# Designing a minibinder against Lichenicola TagF

The target is the type VI secretion system-associated protein TagF from Lichenicola.

Target sequence: MDTPSVAGFFGKLPARGDFVGGGLSATLVAAWHGWMQQRLAESRDELQEGWTEAWLVAPVWRFALPPGQCGTQSVTGLFLPSVDKVGRYFPLLAAIEGAGAGRDPSVPDATHFHDRLEETCRLALDQDWPPDRVSTSLADIVSPGDAPARTGLWWSEGSPLVPAGAFEAASLPDGARFRQMLRA

Starting binder: SDRALDRIQFMIRILRRALPEAEEELKKGRGDGDSSRKETEELEKYREKLKKQIPRLEKYAKRFEEERRRR

Computed backbone of the complex, before any changes:
């Protein structure tokens, strides 16, 4: 079996000067990158001097997206605040695409996949893993069970500036929503 | 959930490692090229941001620890 979907990543690692990634399709990365760059720019304009503090304490946002919202396939994963070696802020995205990418809050252990993603990402950042090790460690995470995603689902356990909560969206968050995801 | 404290402490560790790495890189110096100077200026600004942001995050973490103990 050489085709099962596995989790991959894209974004910034603190010891690197360039974007890094592995295991995600070019279509997903392009859509995610374009959306995130625009939301970061807009939120910087809105939050001004407060932006950096909001970013550094921002929640880890988890999501499950139906096909077509970000790239062509379904996407289930998370992003967490990150930074590169010269202080340019951008998240680290970890996600799985395609079959098996869903979330059903009514199922016991529904958060297990996202918990494993988050812990792996934190270890990778905490221990400064090379990108190849990030890729192999993410690929070892058991794919989530199938759950239908009719709209985008987003949730977090909150931060000092954002209460814990969840929301649904028919498309990737717009500027107003994204600002609220950093500072409610 | 108390995961917010863990995430703040995580970011503190990242930034605390980044500060001496930035200082070490600045100590090595760079050539005279325009892109080398721009990278050096960017890194100097990041070092100064780190000096401000680390204590602010430590203050956030301390308040969370104290609030948790009072409960």
């Amino acid at each position: 079996m050489d085709t099962p979907s596995v989790a991959g990543f894209f974004g910034k690692l603190p010891a690197r000067g360039d974007f890094v990634g592995g295991g995600l399709s070019a279509t997903l990365v392009a859509a995610w990158h374009g959306w995130m760059q625009q939301r970061l720019a807009e939120s910087r304009d809105e939050l001004q001097e407060g932006w950096t503090e909001a970013w550094l304490v921002a929640p880890v946002w988890r999501f499950a997206l139906p096909p077509g919202q970000c790239g062509t396939q379904s996407v289930t994963g998370l992003f967490l605040p990150s930074v590169d070696k010269v202080g340019r802020y951008f998240p680290l995205l970890a996600a799985i695409e395609g079959a098996g990418a869903g979330r059903d809050p009514s199922v016991p252990d529904a958060t297990h996949f996202h918990d494993r993603l988050e812990e792996t990402c934190r270890l990778a950042l905490d221990q400064d893993w090379p990108p190849d090790r990030v890729s192999t460690s993410l690929a070892d995470i058991v794919s989530p069970g199938d759950a239908p995603a009719r709209t985008g689902l987003w949730w977090s356990e909150g931060s000092p500036l954002v209460p814990a909560g969840a929301f649904e969206a028919a498309s990737l968050p717009d500027g107003a929503r994204f600002r609220q995801m950093l500072r409610a | 959930s108390d995961r917010a404290l863990d995430r703040i402490q995580f970011m503190i560790r990242i930034l605390r490692r980044a500060l001496p790495e930035a200082e070490e890189e600045l100590k090595k110096g760079r050539g005279d090229g325009d892109s080398s100077r721009k990278e050096t200026e960017e890194l100097e600004k990041y070092r100064e941001k780190l000096k401000k942001q680390i204590p602010r995050l430590e203050k956030y973490a301390k308040r969370f620890e104290e609030e948790r103990r009072r409960r």

Every complex here is a computed model, and every binding outcome is a prediction rather than a measurement.

## Round 1: A18H/Y60V

A18H/Y60V gives a better predicted binder, which becomes the working design. In the binder's first helix, Ala18 has no lasting contact, whereas histidine rests against the target's Pro14 and hydrogen-bonds to its backbone. In the second helix, Tyr60 lies against the target's Val57 and Pro160, which valine only grazes. The new histidine anchor may explain the gain, though neither substitution is tested alone.

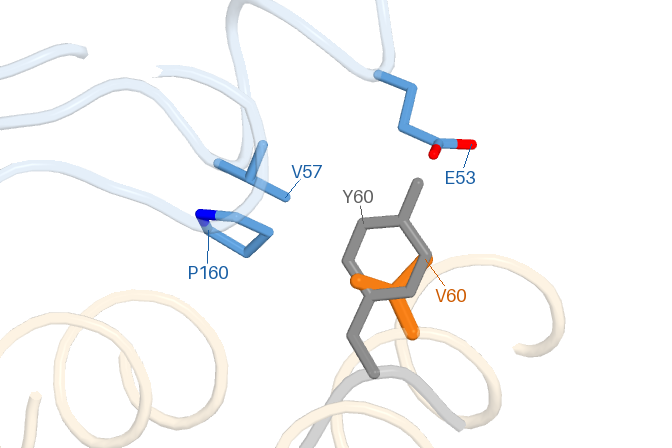
Y60V beside the target's Glu53, Val57 and Pro160, with the old side chain gray, the new one orange and target residues blue. The close-ups each come from a single predicted structure, whose polar contacts are dashed; the text counts only contacts that most of the models share.

## Round 2: A4I/D6G/Y46R

With A4I/D6G/Y46R, we get a poorer predicted binder. Ile4 settles against the target's Gly158 to Pro160, and Gly6 gives up a faint contact with Arg122. In the second helix, Tyr46 covers the target's Lys85, Val86 and Gly87. Arginine leaves most of that patch and approaches the target's Arg88, plausibly causing repulsion. The whole binder also shifts.

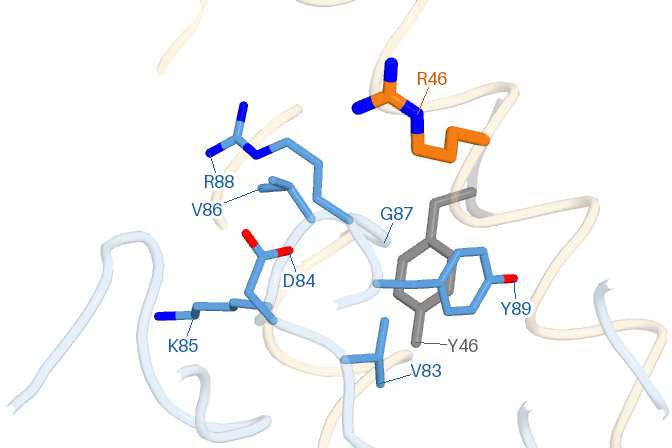
Y46R beside target residues Val83 to Tyr89.

## Round 3: L15M/Y46W

L15M/Y46W makes a far poorer predicted binder. Met15 keeps leucine's contact with the target's Leu56. Trp46 reaches the target's Val83 and Tyr89 and hydrogen-bonds to the Lys85 backbone, but the binder's Leu43 and Gln53 lose their contacts with Val86 and Leu56. Perhaps the larger ring disturbs how the second helix sits.

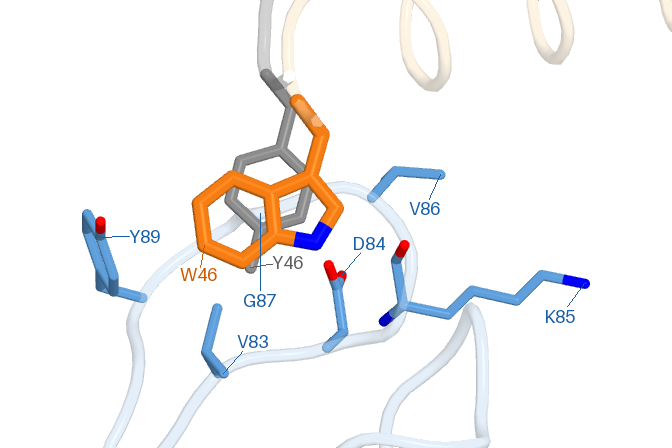
Y46W beside the target's Val83 to Gly87 and Tyr89.

## Round 4: D32T/Y46R/K59G

The D32T/Y46R/K59G variant is a poorer predicted binder. Binder positions 32 and 59 have no stable target contact before or after, while Arg46 again trades Lys85 and Val86 for a place near the target's positive Arg88. That recurrence points to the arginine, although glycine could also loosen the second helix.

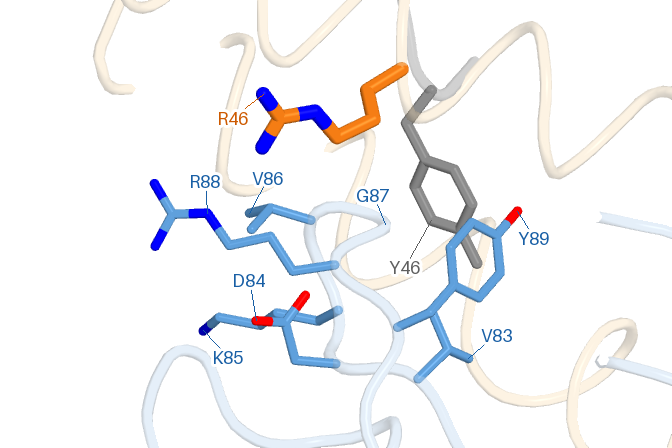
Y46R with the target's Val83 to Tyr89.

## Round 5: F10M/E42K/E65K

F10M/E42K/E65K yields a better predicted binder, and we carry all three substitutions forward. Phe10 touches the target's Leu125 and Asp126, and flexible methionine adds Arg122. Nearby, the binder's Arg7 gains hydrogen bonds to the backbone of the target's Leu56 and Ala58.

Lys42, however, replaces a salt bridge to the target's Arg88 with a like-charge pairing, and position 65 stays out of contact. A closer fit of the first helix may be responsible, but we cannot credit one substitution.

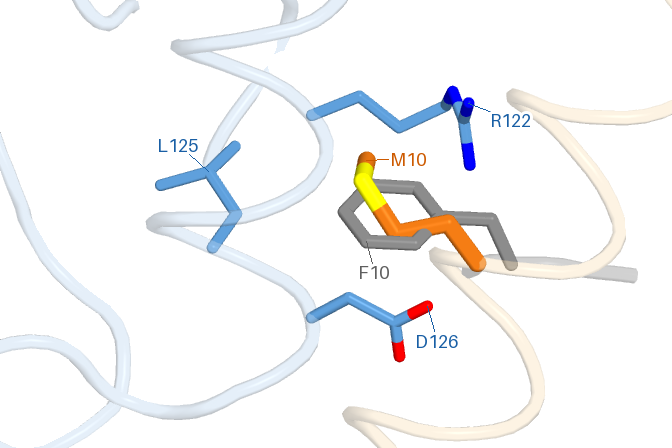
F10M beside the target's Arg122, Leu125 and Asp126.

## Round 6: D6K/Y46F/V60H

D6K/Y46F/V60H leaves predicted binding about the same, so the working design stays. Lys6 leans against the target's similarly charged Arg122. Phe46 keeps the target's Val86 and Gly87 and exchanges Lys85 for Val83. Val60 now touches the target's Pro160, and histidine adds Val57 and a hydrogen bond to Glu53. Losses along the first helix may offset these gains.

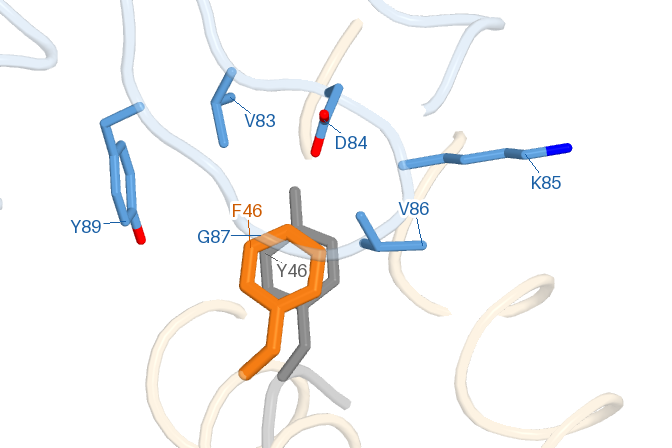
Y46F beside the target's Val83 to Gly87 and Tyr89.

## Round 7: I8Y/R13Y/H18L

From I8Y/R13Y/H18L comes a much poorer predicted binder. Tyr8 keeps isoleucine's contacts with the target's Val57 and Pro160 and adds Ser159. But Tyr13 loses arginine's salt bridge to the target's Asp126, and Leu18 cannot supply histidine's hydrogen bond to Pro14. Removing these polar anchors probably hurts, though the bulkier Tyr8 may contribute.

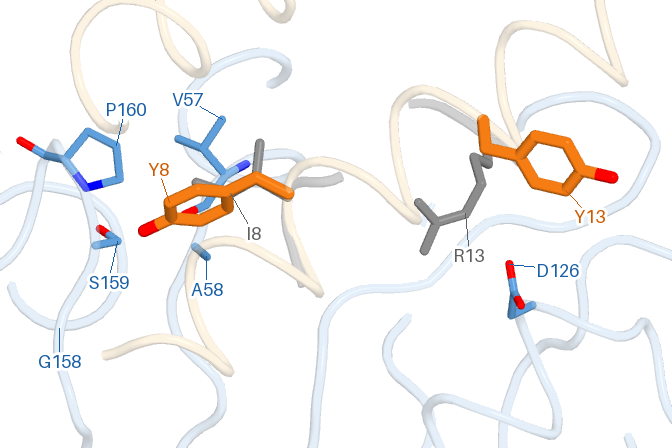
I8Y and R13Y among the target's Val57, Ala58, Asp126 and Gly158 to Pro160.

## Round 8: M11Y/L43E

M11Y/L43E also produces a far poorer predicted binder. Met11 sits against the target's Leu56. Tyrosine keeps that contact and hydrogen-bonds to the Pro81 backbone, but the binder's Arg7 loses its hold on Leu56, Val57 and Pro81. Position 43 only brushes the target either way, so crowding of Arg7 by the new ring is a plausible explanation.

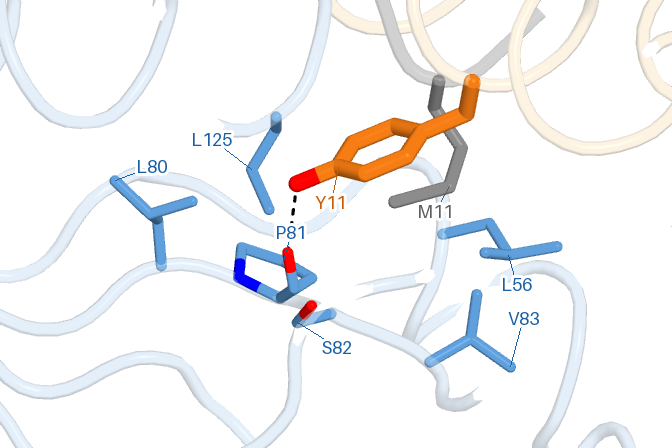
M11Y among the target's Leu56, Leu80 to Val83 and Leu125.

## Round 9: D6L/K42E/F64E

After D6L/K42E/F64E, predicted binding is essentially unchanged, and we keep the working design. Leu6 meets the target's Arg122, and Glu42 restores the salt bridge to Arg88. Glu64 retains phenylalanine's contact with the target's Pro160 but loses Ser159. Either the effects cancel, or the charge at binder position 42 matters little.

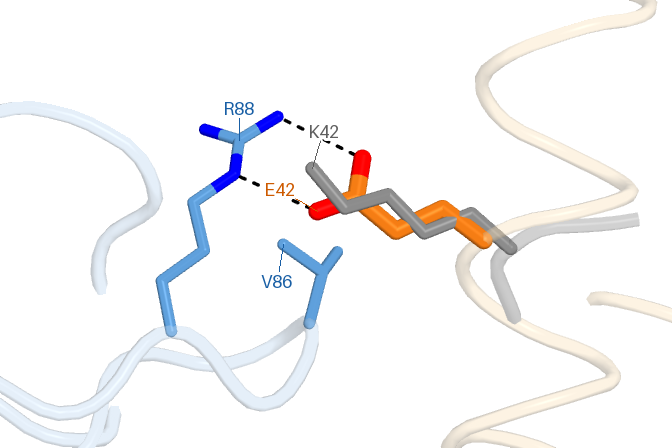
K42E beside the target's Val86 and Arg88.

## Round 10: R13P/Y46W/R56K

R13P/Y46W/R56K is a far poorer predicted binder. Pro13 and Lys56 give up the arginines' salt bridges to the target's Asp126 and Glu53, respectively. Trp46 keeps the target's Val86 and Gly87 but loses Lys85. Proline also lacks the backbone hydrogen that a helix needs, so there are several possible causes.

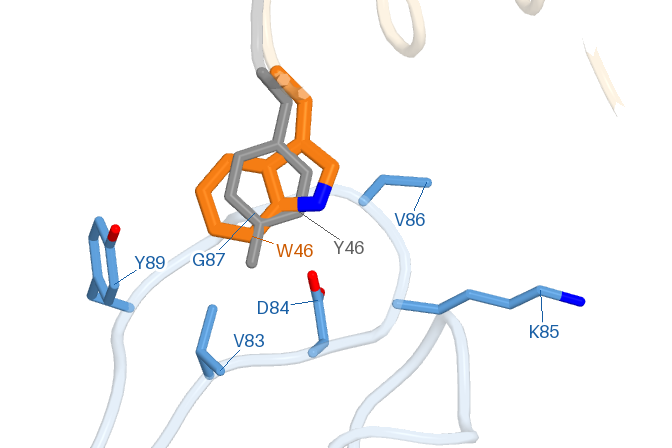
Y46W with the target's Val83 to Gly87 and Tyr89.

## Round 11: D6L/I14V/G31A

D6L/I14V/G31A comes out about level in predicted binding and is not retained. Leu6 again meets the target's Arg122, and binder loop position 31 remains out of contact. Ile14 spans the target's Pro14 and Leu125, while the shorter valine reaches only Pro14. A smaller hydrophobic residue seems tolerable here.

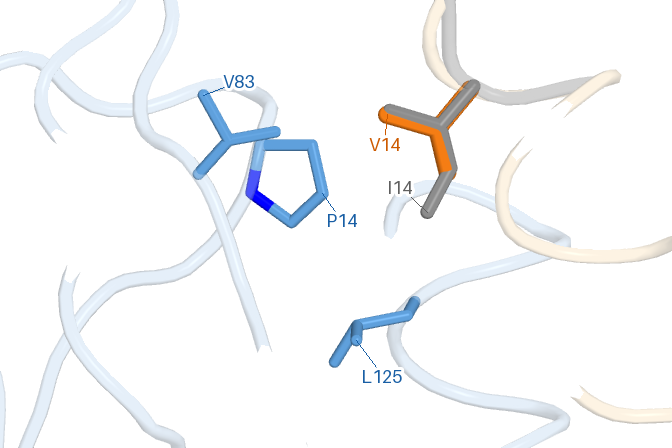
I14V beside the target's Pro14, Val83 and Leu125.

## Round 12: I14M/L43Y/L57I

I14M/L43Y/L57I is neither a better nor a poorer predicted binder, so the working design stands. Met14 adds the target's Val83 to isoleucine's contacts, Tyr43 meets Val86 more fully, and Ile57 extends from Leu56 to Glu53 and Val57. Meanwhile, the binder's Arg17 loses its salt bridges to Asp126 and Asp128, which may cancel the extra packing.

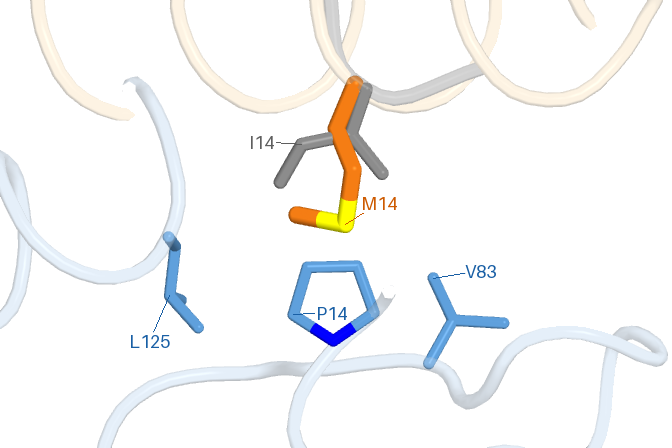
I14M beside the target's Pro14, Val83 and Leu125.

## Round 13: Y46A/L57F

With Y46A/L57F, the design is a much poorer predicted binder. Ala46 retains only the target's Val86 from the patch tyrosine covers, while Phe57 reaches beyond Leu56 to Val83 and Tyr89. The binder shifts, and its Arg3 loses contacts with the target's Asp115 and Glu157. Removing one ring and adding another may unseat both helices.

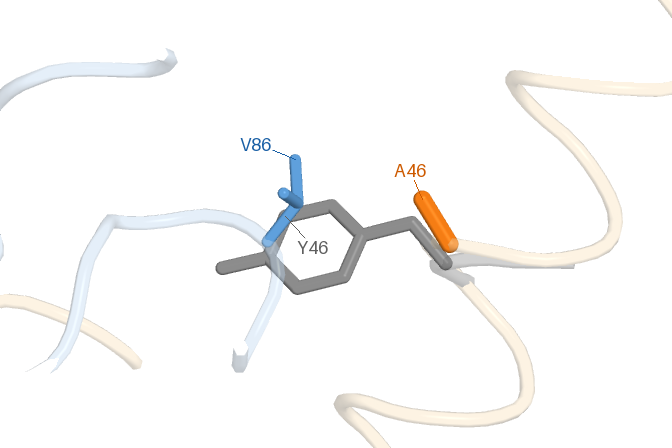
Y46A beside the target's Val86, with the old binder laid onto the new pose.

## Round 14: Y46F/V60H

Y46F/V60H makes no appreciable difference to predicted binding and is set aside. Phe46 covers the same target patch as tyrosine, plus Val83, and His60 again hydrogen-bonds to the target's Glu53. Together with round 6, this suggests that the ring at position 46 matters more than its hydroxyl.

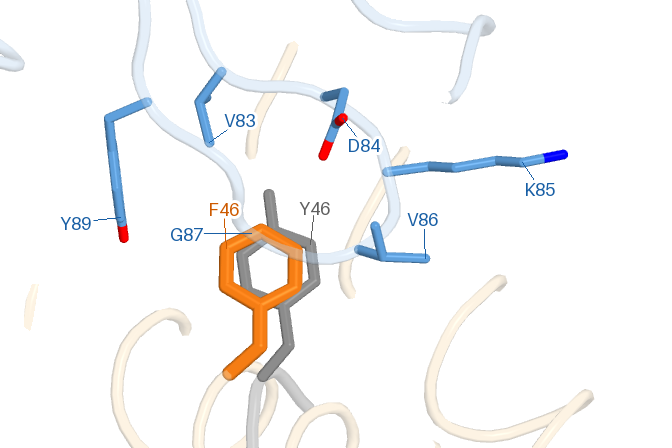
Y46F with the target's Val83 to Gly87 and Tyr89.

## Round 15: E58Q/V60H

E58Q/V60H gives a comparable predicted binder, leaving the working design in place. Binder position 58 stays out of contact. His60 hydrogen-bonds to the target's Glu53 and touches Val57, Pro160 and Leu161. As in both earlier His60 variants, the binder's Ile8 loses Val57, so histidine may simply take over a neighbor's contact.

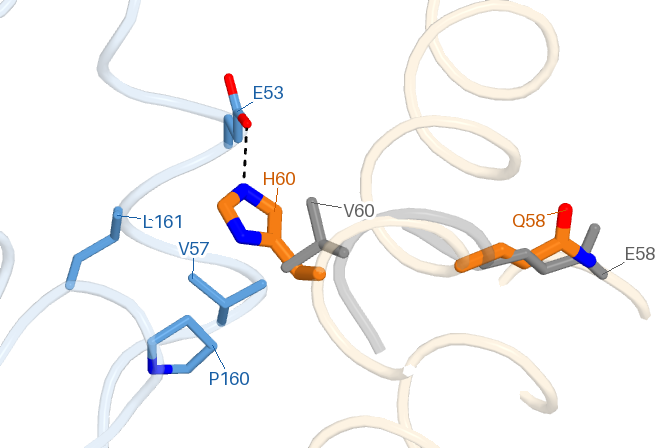
V60H and E58Q with the target's Glu53, Val57, Pro160 and Leu161.

## What this target wants

The best design comes from round 5 and carries F10M/A18H/E42K/Y60V/E65K. It is a far better predicted binder than the start, with a confidently modeled interface.

Final binder: SDRALDRIQMMIRILRRHLPEAEEELKKGRGDGDSSRKETEKLEKYREKLKKQIPRLEKVAKRFKEERRRR

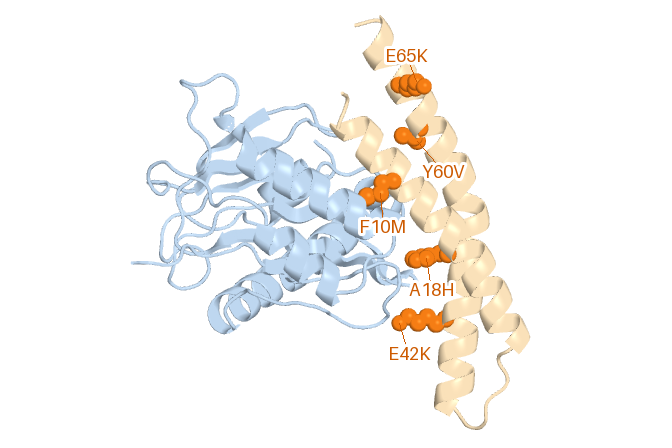
The final complex, with the target pale blue, the binder pale orange and side chains that differ from the start as orange spheres.

The predictions favor a first helix with a hydrophobic face. Ile8 meets the target's Val57 and Pro160, Met11 and Leu15 meet Leu56, and Met10 and Ile14 meet Leu125. Position 14 appears to accept valine or methionine too.

Polar anchors surround that face. The binder's Arg3 pairs with the target's Asp115 and Glu157, Arg13 with Asp126, and Arg17 with Asp126 and Asp128. Arg7 and His18 hydrogen-bond to the target's backbone.

On the second helix, the models favor tyrosine or phenylalanine at 46, over the target's Lys85 to Gly87. They also favor leucine or isoleucine at 57, against Leu56, and valine or histidine at 60, by Pro160. Binder positions 6 and 42 seem permissive.

Although each was tested alongside other substitutions, the predictions argue against arginine, tryptophan or alanine at 46, aromatic rings at 8, 11 or 57, and giving up Arg13 or His18.